The binder covered a patch of a FeoA family protein from Desulfovibrionaceae made of two strands and the small glycine- and proline-rich turn between them, flanked by a loop near the N terminus and the start of a helix.

Target sequence: MCSLCSHKPLSDFPSGSTVTIERFCDCAGGQCRCRLCALGLTPGTRVIVDSAGPGGCRIRVRGADLVIGQGMAEKVLASPVQN

Starting antibody Fv: VH: QVQLVQSGAEVQKPGASVKVSCKASGYNVTNLVFNWVRQATGQGLEWMGWMQYLEGETGYAQKFQGRVTLTRNTSISTAYMELTSLRSEDTAVYYCATYNLGGKNAGAGFDYWGQGTLVTVSS VL: DIQLTQSPSSLSASVGDSVTITCRASQGISNYLAWYQQRPGKVPEVLIYAASNRASGVPSRFSGSGSGTDFTLTISSLQPEDVATYYCQKNHGSSATFGQGTRLEIK

In silico complex, binder last:
């Protein structure tokens, strides 16, 4: 369990949450990170979690909607955005 | 509009397998997650697993792990549920239902359900 | 696995009554809770998603609330067509577990 309570997978945030991507968990090898970077899901990126359910997540990033599968969504750790 | 049509009723012996199909029509299936839910007569709904149509990724309820396999045929917009080592307690109506990852109805629960397929397991 | 426990298991009420059905999760599930209606002889239909959002076409007399572990479905001004079994469902993470159901009858 991560000792930083605010860092958790995208799928664990309530629908409608605005979060900042912090890091990737269990993304062994560069292939996972390359795919996430190509999708614009790099550390520091602000996203809105529209929904997370069986099979994947829908998020909004830079004004566009993006669907990511369950395996990838579980590897992206984020924290709530503070005002 | 998504419509889900399932294959017809099945009668099987204990120890056999059954494969139920669920054909989607009327819209783009790309962002759909097919879920399978069964219901024995007079009983509640029991979730079995999901299959993400585009990539084929699956997740299974612990109770069914090892006995259920969810697949799809992308050429014909059809999802399949295969249940092996059948027992009499597997007698139930089996539903496919969709969860949408994209579009206007994204995240809105299981919004479309097939008509159900009765599977009877009797010796 | 997360368990969902509904209360009550069954209830009987009159047209015009207001009723509340509860669903308790064994672990926190944020707002990822849905409610379904299954009328006799019919397939289930979603009523509420994300704890409180009404699905398209669902009458406003159906409302949901809660987060974390405790959730409620409220049906105000019951109608004869509301005779059904109601299920809560967790749609959190990689699973979609249902509660055991609540059977509603109209006197």

All structures and shifts in binding described here were computed, and none was checked by experiment. Binder residues carry HC (heavy chain) or LC (light chain), and residues without a prefix are the target's. Numbering is sequential along each chain.

The first candidate made the change HC L101E in the starting design, which served as the baseline. The leucine, in CDR-H3, had rested against G55, G56 and V67. This candidate came out behind in the prediction. It yielded no reliable pose, but a charge would plausibly be costly to bury against glycines and a valine.

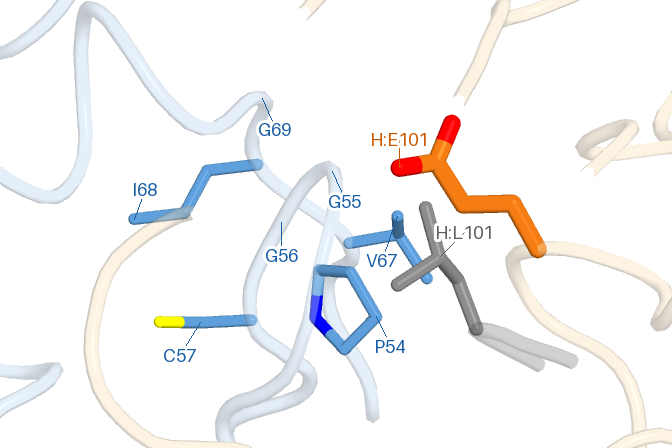
HC L101E is laid onto the baseline's pose near G55, G56 and V67, with the old side chain gray, the new one orange and target residues blue. Here and below, any dashes link polar atoms that lie close in one sampled model; a bond that most other predictions lack is treated as absent in the text.

The next candidate paired HC L101E with LC S94N, at a CDR-L3 serine that only grazed Q70 and E74. The prediction put it far behind, again without a dependable pose. The glutamate probably remained a burden, and there were no contacts to explain the larger setback.

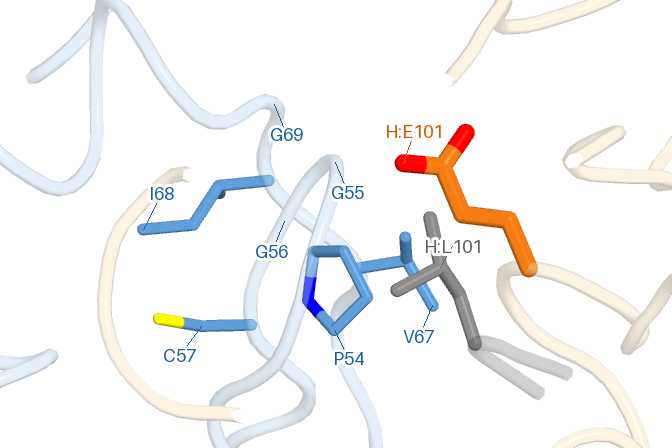
HC L101E is overlaid on the baseline's pose beside G55, G56 and V67.

LC S30H and LC G93V replaced a CDR-L1 serine lying against P14 and a CDR-L3 glycine that skimmed G53, P54 and Q70. The pair came out ahead in the prediction and became the baseline. LC H30 hydrogen-bonded to the side chain and backbone of D12 and lay along D12, F13 and P14. LC V93 met S11 and formed a backbone hydrogen bond with A52. Both larger residues seemed to fill unused space, though neither was tested alone.

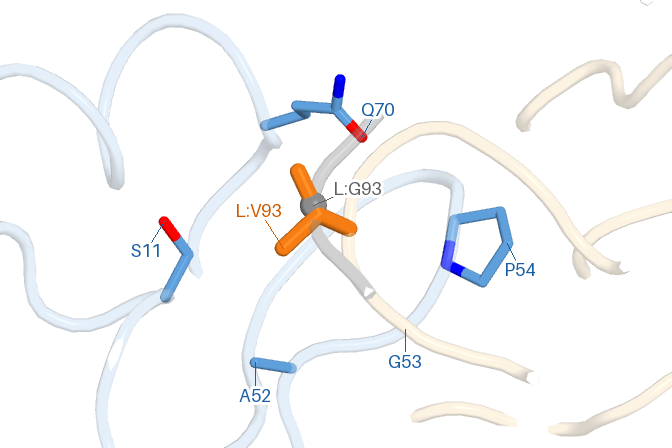
LC G93V is shown with S11, A52, G53, P54 and Q70.

HC G103S, HC A106I and LC Y32H came together. In CDR-H3, the glycine's backbone had bonded to R58 and the alanine had touched it. The tyrosine had covered F13 through S15, S51 and A52, with hydrogen bonds to the target's backbone. In the prediction this candidate came out ahead, and all three changes were carried forward.

HC S103 kept the R58 bond, HC I106 reached S15 and D50, and LC H32 retained only a bond to the F13 backbone. The backbones of HC K104 and HC N105 now bonded to R58, and HC K104 formed a salt bridge with D65. A better seated CDR-H3 may have outweighed the lost light-chain contacts, but no single change could be credited.

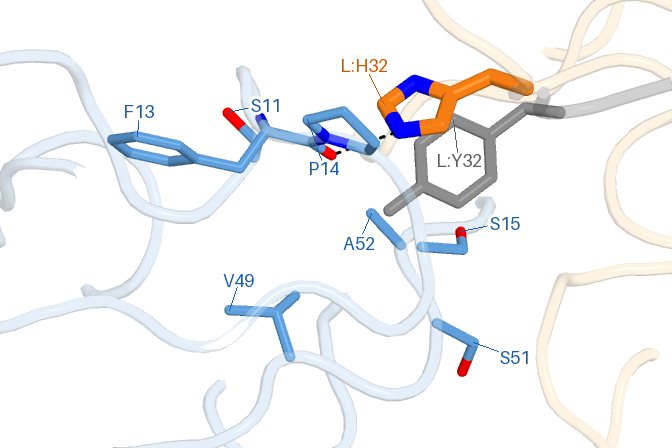
LC Y32H appears among F13, P14, S15, S51 and A52.

LC N31S and LC V93I followed. The asparagine had contacted P14 and S15 and bonded to the S15 backbone, while the valine by now touched S11, A52, G56, Q70 and E74 and shared a backbone bond with G55. The result came out far behind in the prediction. Both new residues made only glancing contact, and LC H30 lost its bond to the D12 side chain. Serine may have been too short, or isoleucine too bulky.

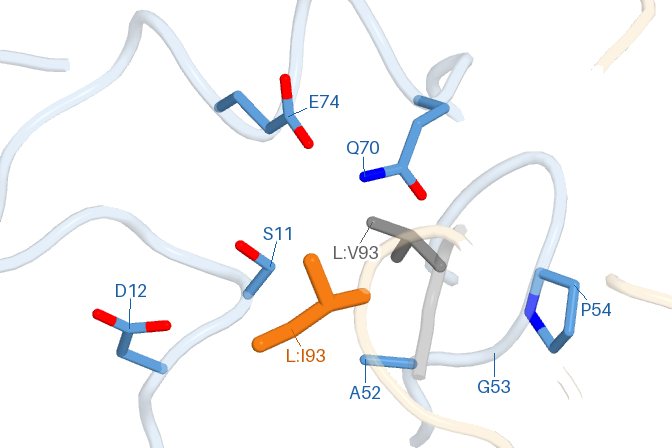
LC V93I is drawn with S11, A52, Q70 and E74.

HC W50P and LC H92V replaced a CDR-H2 tryptophan spanning P54, G55 and Q70 and a histidine only loosely engaged with the target. This candidate fell far behind in the prediction. HC P50 reached only P54, and LC V92 contributed little contact. Losing the broad ring over the turn was a likely cause, and proline may also have distorted the binder's backbone, although the changes were not separated.

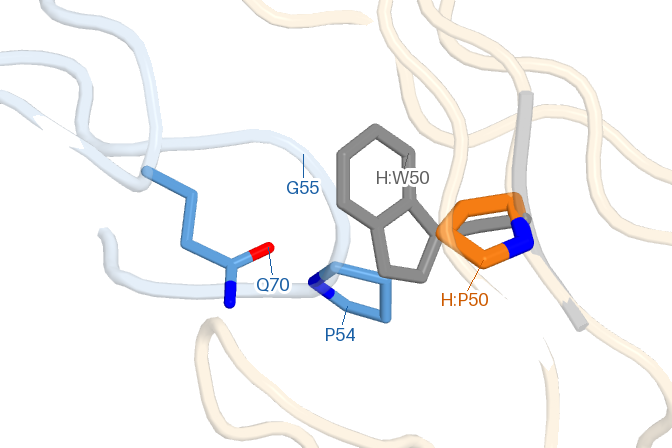
HC W50P is shown beside P54, G55 and Q70.

LC V93N, at the valine touching S11, A52 and the helix, was combined with LC S95Y, at a serine that brushed P54. They came out level with the baseline in the prediction and were not kept. Neither new residue held a lasting contact, while LC S94 gained a hydrogen bond to Q70. The valine's contacts were apparently either dispensable or compensated.

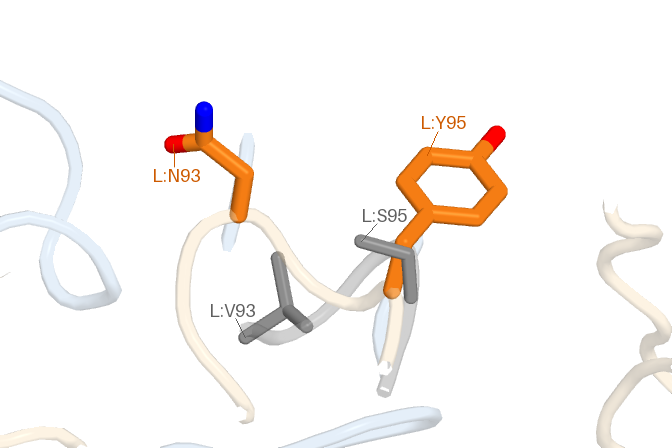
LC V93N and LC S95Y are shown with the old binder laid onto the new pose and no target residue close enough to draw.

HC K104L removed the lysine that paired with D65 and bonded through its backbone to R58. The prediction placed it behind the baseline. Leucine preserved the backbone bond but could not form the salt bridge, suggesting that the positive charge itself was useful.

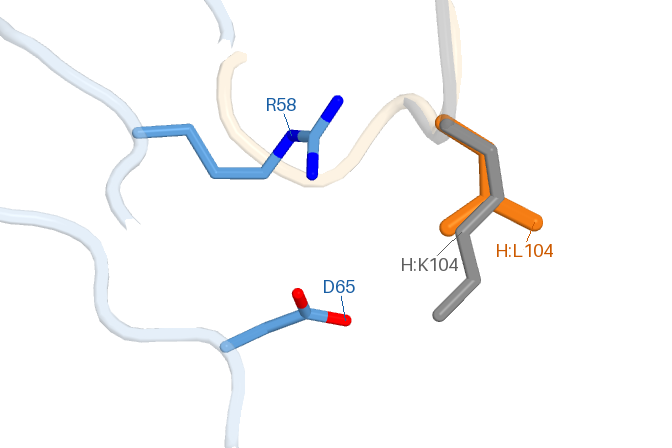
HC K104L appears with R58 and D65.

Another candidate joined LC N31S, at the asparagine on P14 and S15, to LC H92K, at the histidine that skimmed S11, the turn and E74. It came out far behind in the prediction. LC K92 gained a salt bridge with D12, but LC S31 scarcely reached the loop. As in the earlier candidate with LC N31S, LC H30 lost a bond to D12 and HC I106 left D50. That repetition cast suspicion on the shared change without isolating it.

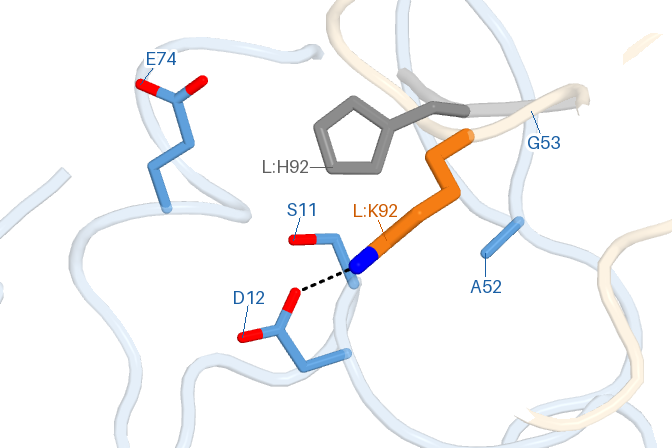
LC H92K is drawn near S11, D12 and E74.

LC S94L altered the serine at the fringe of Q70 and E74. In the prediction it came out about even, leaving the baseline in place. Leucine settled against Q70, but a nonpolar contact with this polar edge perhaps offered little.

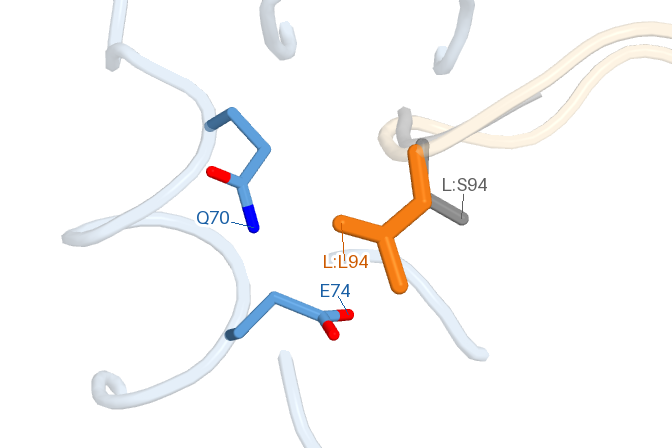
LC S94L is shown next to Q70 and E74.

HC L101Q replaced the leucine that now lay on G56, C57 and V67. The candidate drew level in the prediction and was not adopted. Glutamine kept only the V67 contact. Because it resembles glutamate without the charge, the setback with HC L101E probably reflected charge more than lost packing, though the baselines differed.

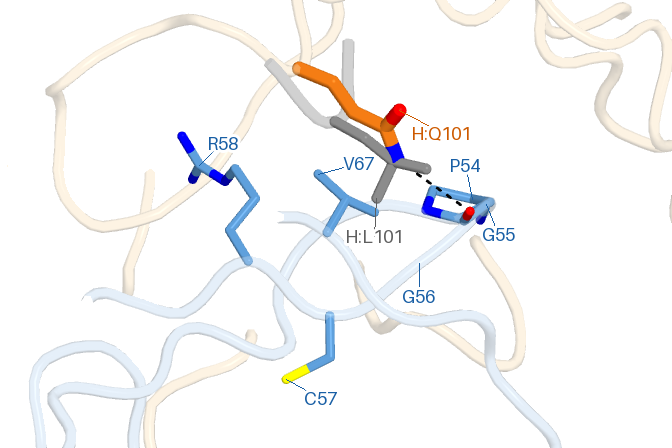
HC L101Q appears beside G56, C57, R58 and V67.

HC Y99D, HC I106K and LC N31K each introduced a charge. The tyrosine had lain against G53 and P54 and bonded to S51 and the G53 backbone, the isoleucine had touched S15 and D50, and the asparagine had held P14 and S15. Together they came out far behind in the prediction. No trustworthy pose emerged, so the cost of burying charges on mostly neutral surface remained only a possible explanation.

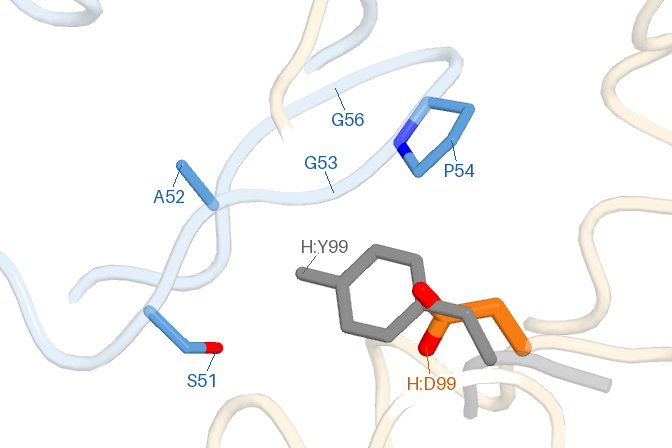
HC Y99D is drawn with S51, G53, P54 and G56.

LC S95M lengthened the CDR-L3 residue that lightly brushed P54. It came out ahead in the prediction and entered the baseline. Methionine still hardly touched P54. LC N91 gained a contact with that proline, but had also done so in candidates that did not improve, so the contacts did not explain the gain.

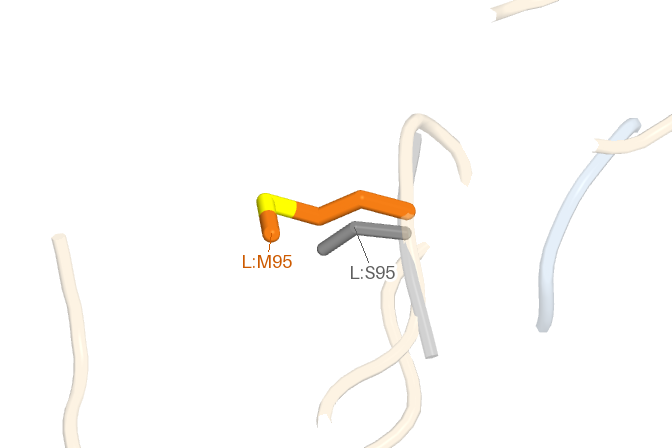
LC S95M is shown with no target residue near enough to draw.

HC Y99R exchanged the tyrosine that sat on G53 and P54 and bonded to S51 and the backbones of G53 and now G56. The prediction had it level, and tyrosine stayed. Arginine bonded to the S51 side chain and the backbones of S51, G53, P54 and G56, while HC N35, HC F110 and LC N91 lost contact with P54. Added hydrogen bonding may have balanced poorer packing.

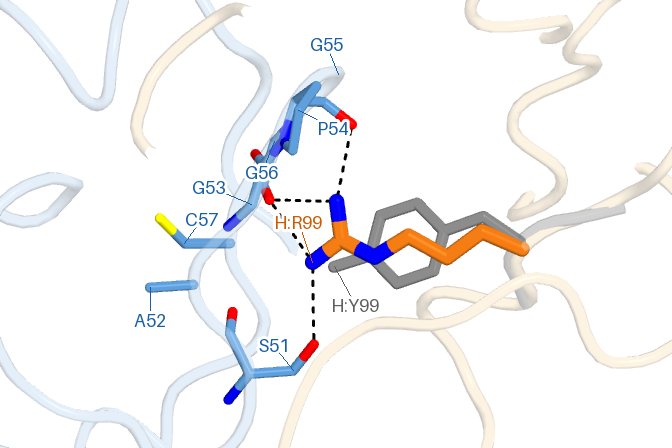
HC Y99R appears among S51, G53, P54 and G56.

HC Y99Q changed the same tyrosine alongside HC N35D, at a CDR-H1 asparagine resting on P54. This pair landed far behind in the prediction. Glutamine bonded only to the P54 backbone, aspartate barely reached that proline, and HC F110 lost contact with it. The enclosure of the turn appeared to loosen, possibly worsened by an unpaired negative charge.

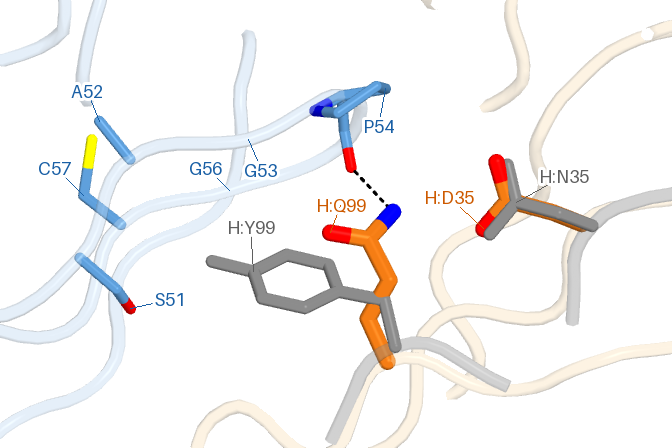
HC Y99Q and HC N35D are shown with S51, G53, P54 and G56.

HC N35D was then combined with LC N31Y, replacing the asparagines on P54 and on P14 and S15, respectively. The candidate came out far behind in the prediction and could not be placed reliably. Either a charge beside the proline or a bulky ring against the loop could have been responsible.

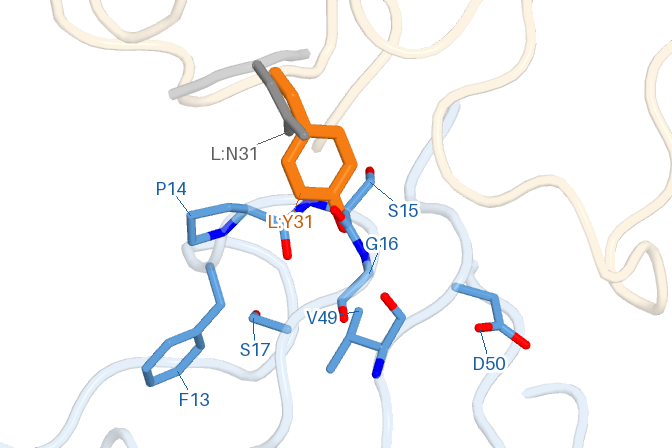
LC N31Y is laid onto the baseline's pose near P14, S15 and G16.

HC N105F replaced a CDR-H3 asparagine whose backbone bonded to R58. On its own, it came out far behind in the prediction. Phenylalanine lost that bond and only grazed D50 and R58, while HC Y99, HC F110 and LC V93 also lost contacts. The ring may have forced a different loop shape, with effects across the interface.

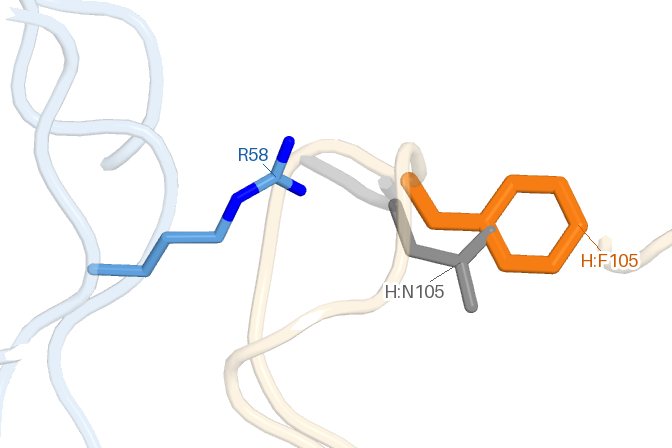
HC N105F is drawn beside R58.

HC S103E changed another residue bonded through its backbone to R58. The prediction left it behind the baseline. Glutamate kept the bond but formed no salt bridge with the arginine, and HC N35 and HC F110 came away from P54. The new charge may have shifted the fit without finding a partner.

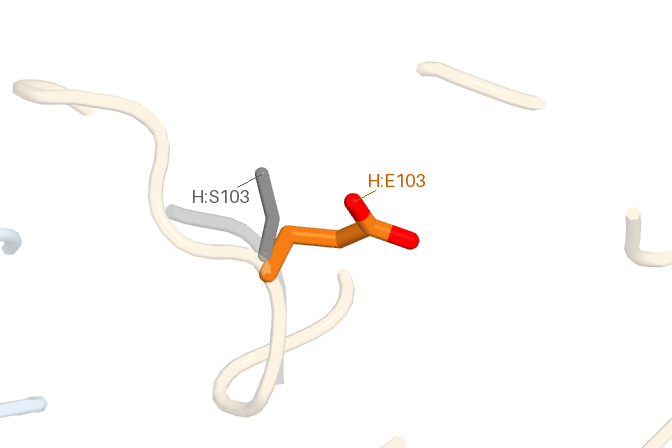
HC S103E is shown without target residues, none being close enough to draw.

The best design carried HC G103S, HC A106I, LC S30H, LC Y32H, LC G93V and LC S95M. It came out far ahead of the start in the prediction, with a confidently modelled interface.

Final design: VH: QVQLVQSGAEVQKPGASVKVSCKASGYNVTNLVFNWVRQATGQGLEWMGWMQYLEGETGYAQKFQGRVTLTRNTSISTAYMELTSLRSEDTAVYYCATYNLGSKNIGAGFDYWGQGTLVTVSS VL: DIQLTQSPSSLSASVGDSVTITCRASQGIHNHLAWYQQRPGKVPEVLIYAASNRASGVPSRFSGSGSGTDFTLTISSLQPEDVATYYCQKNHVSMATFGQGTRLEIK

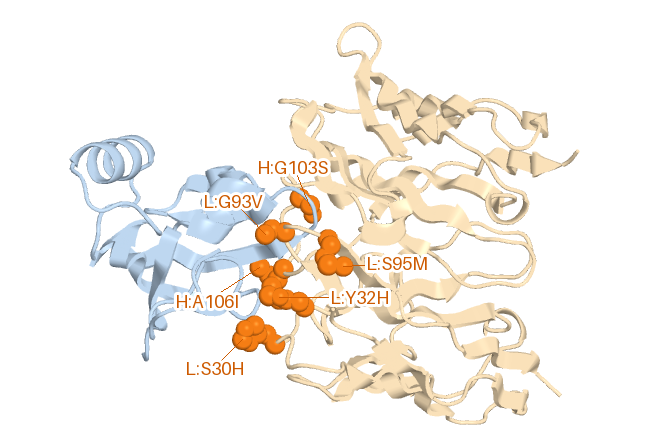
The whole final complex is shown with the target pale blue, the binder pale orange and side chains that differ from the start as orange spheres.

The predictions favored a binder that enclosed the turn around P54 with aromatic and neutral side chains: HC W50, HC Y99, HC F110 and HC N35. Arginine could stand in for HC Y99. Along the strands, they favored CDR-H3 backbone bonds to R58, asparagine over phenylalanine at HC position 105, and a positive HC K104 facing D65. Beside V67, HC position 101 accepted uncharged leucine or glutamine.

On the loop from D12 to S15, the favored side chains were the hydrogen-bonding LC H30, LC N31 and LC H32. These, like HC S103, HC I106 and LC V93, earned or held their places in combinations, whereas LC M95 helped alone for an unclear reason. The predictions argued against glutamate at HC positions 101 and 103, and, less directly, against aspartate at HC positions 35 and 99, proline in place of HC W50, and replacing LC N31, which was changed only in candidates that came out far behind.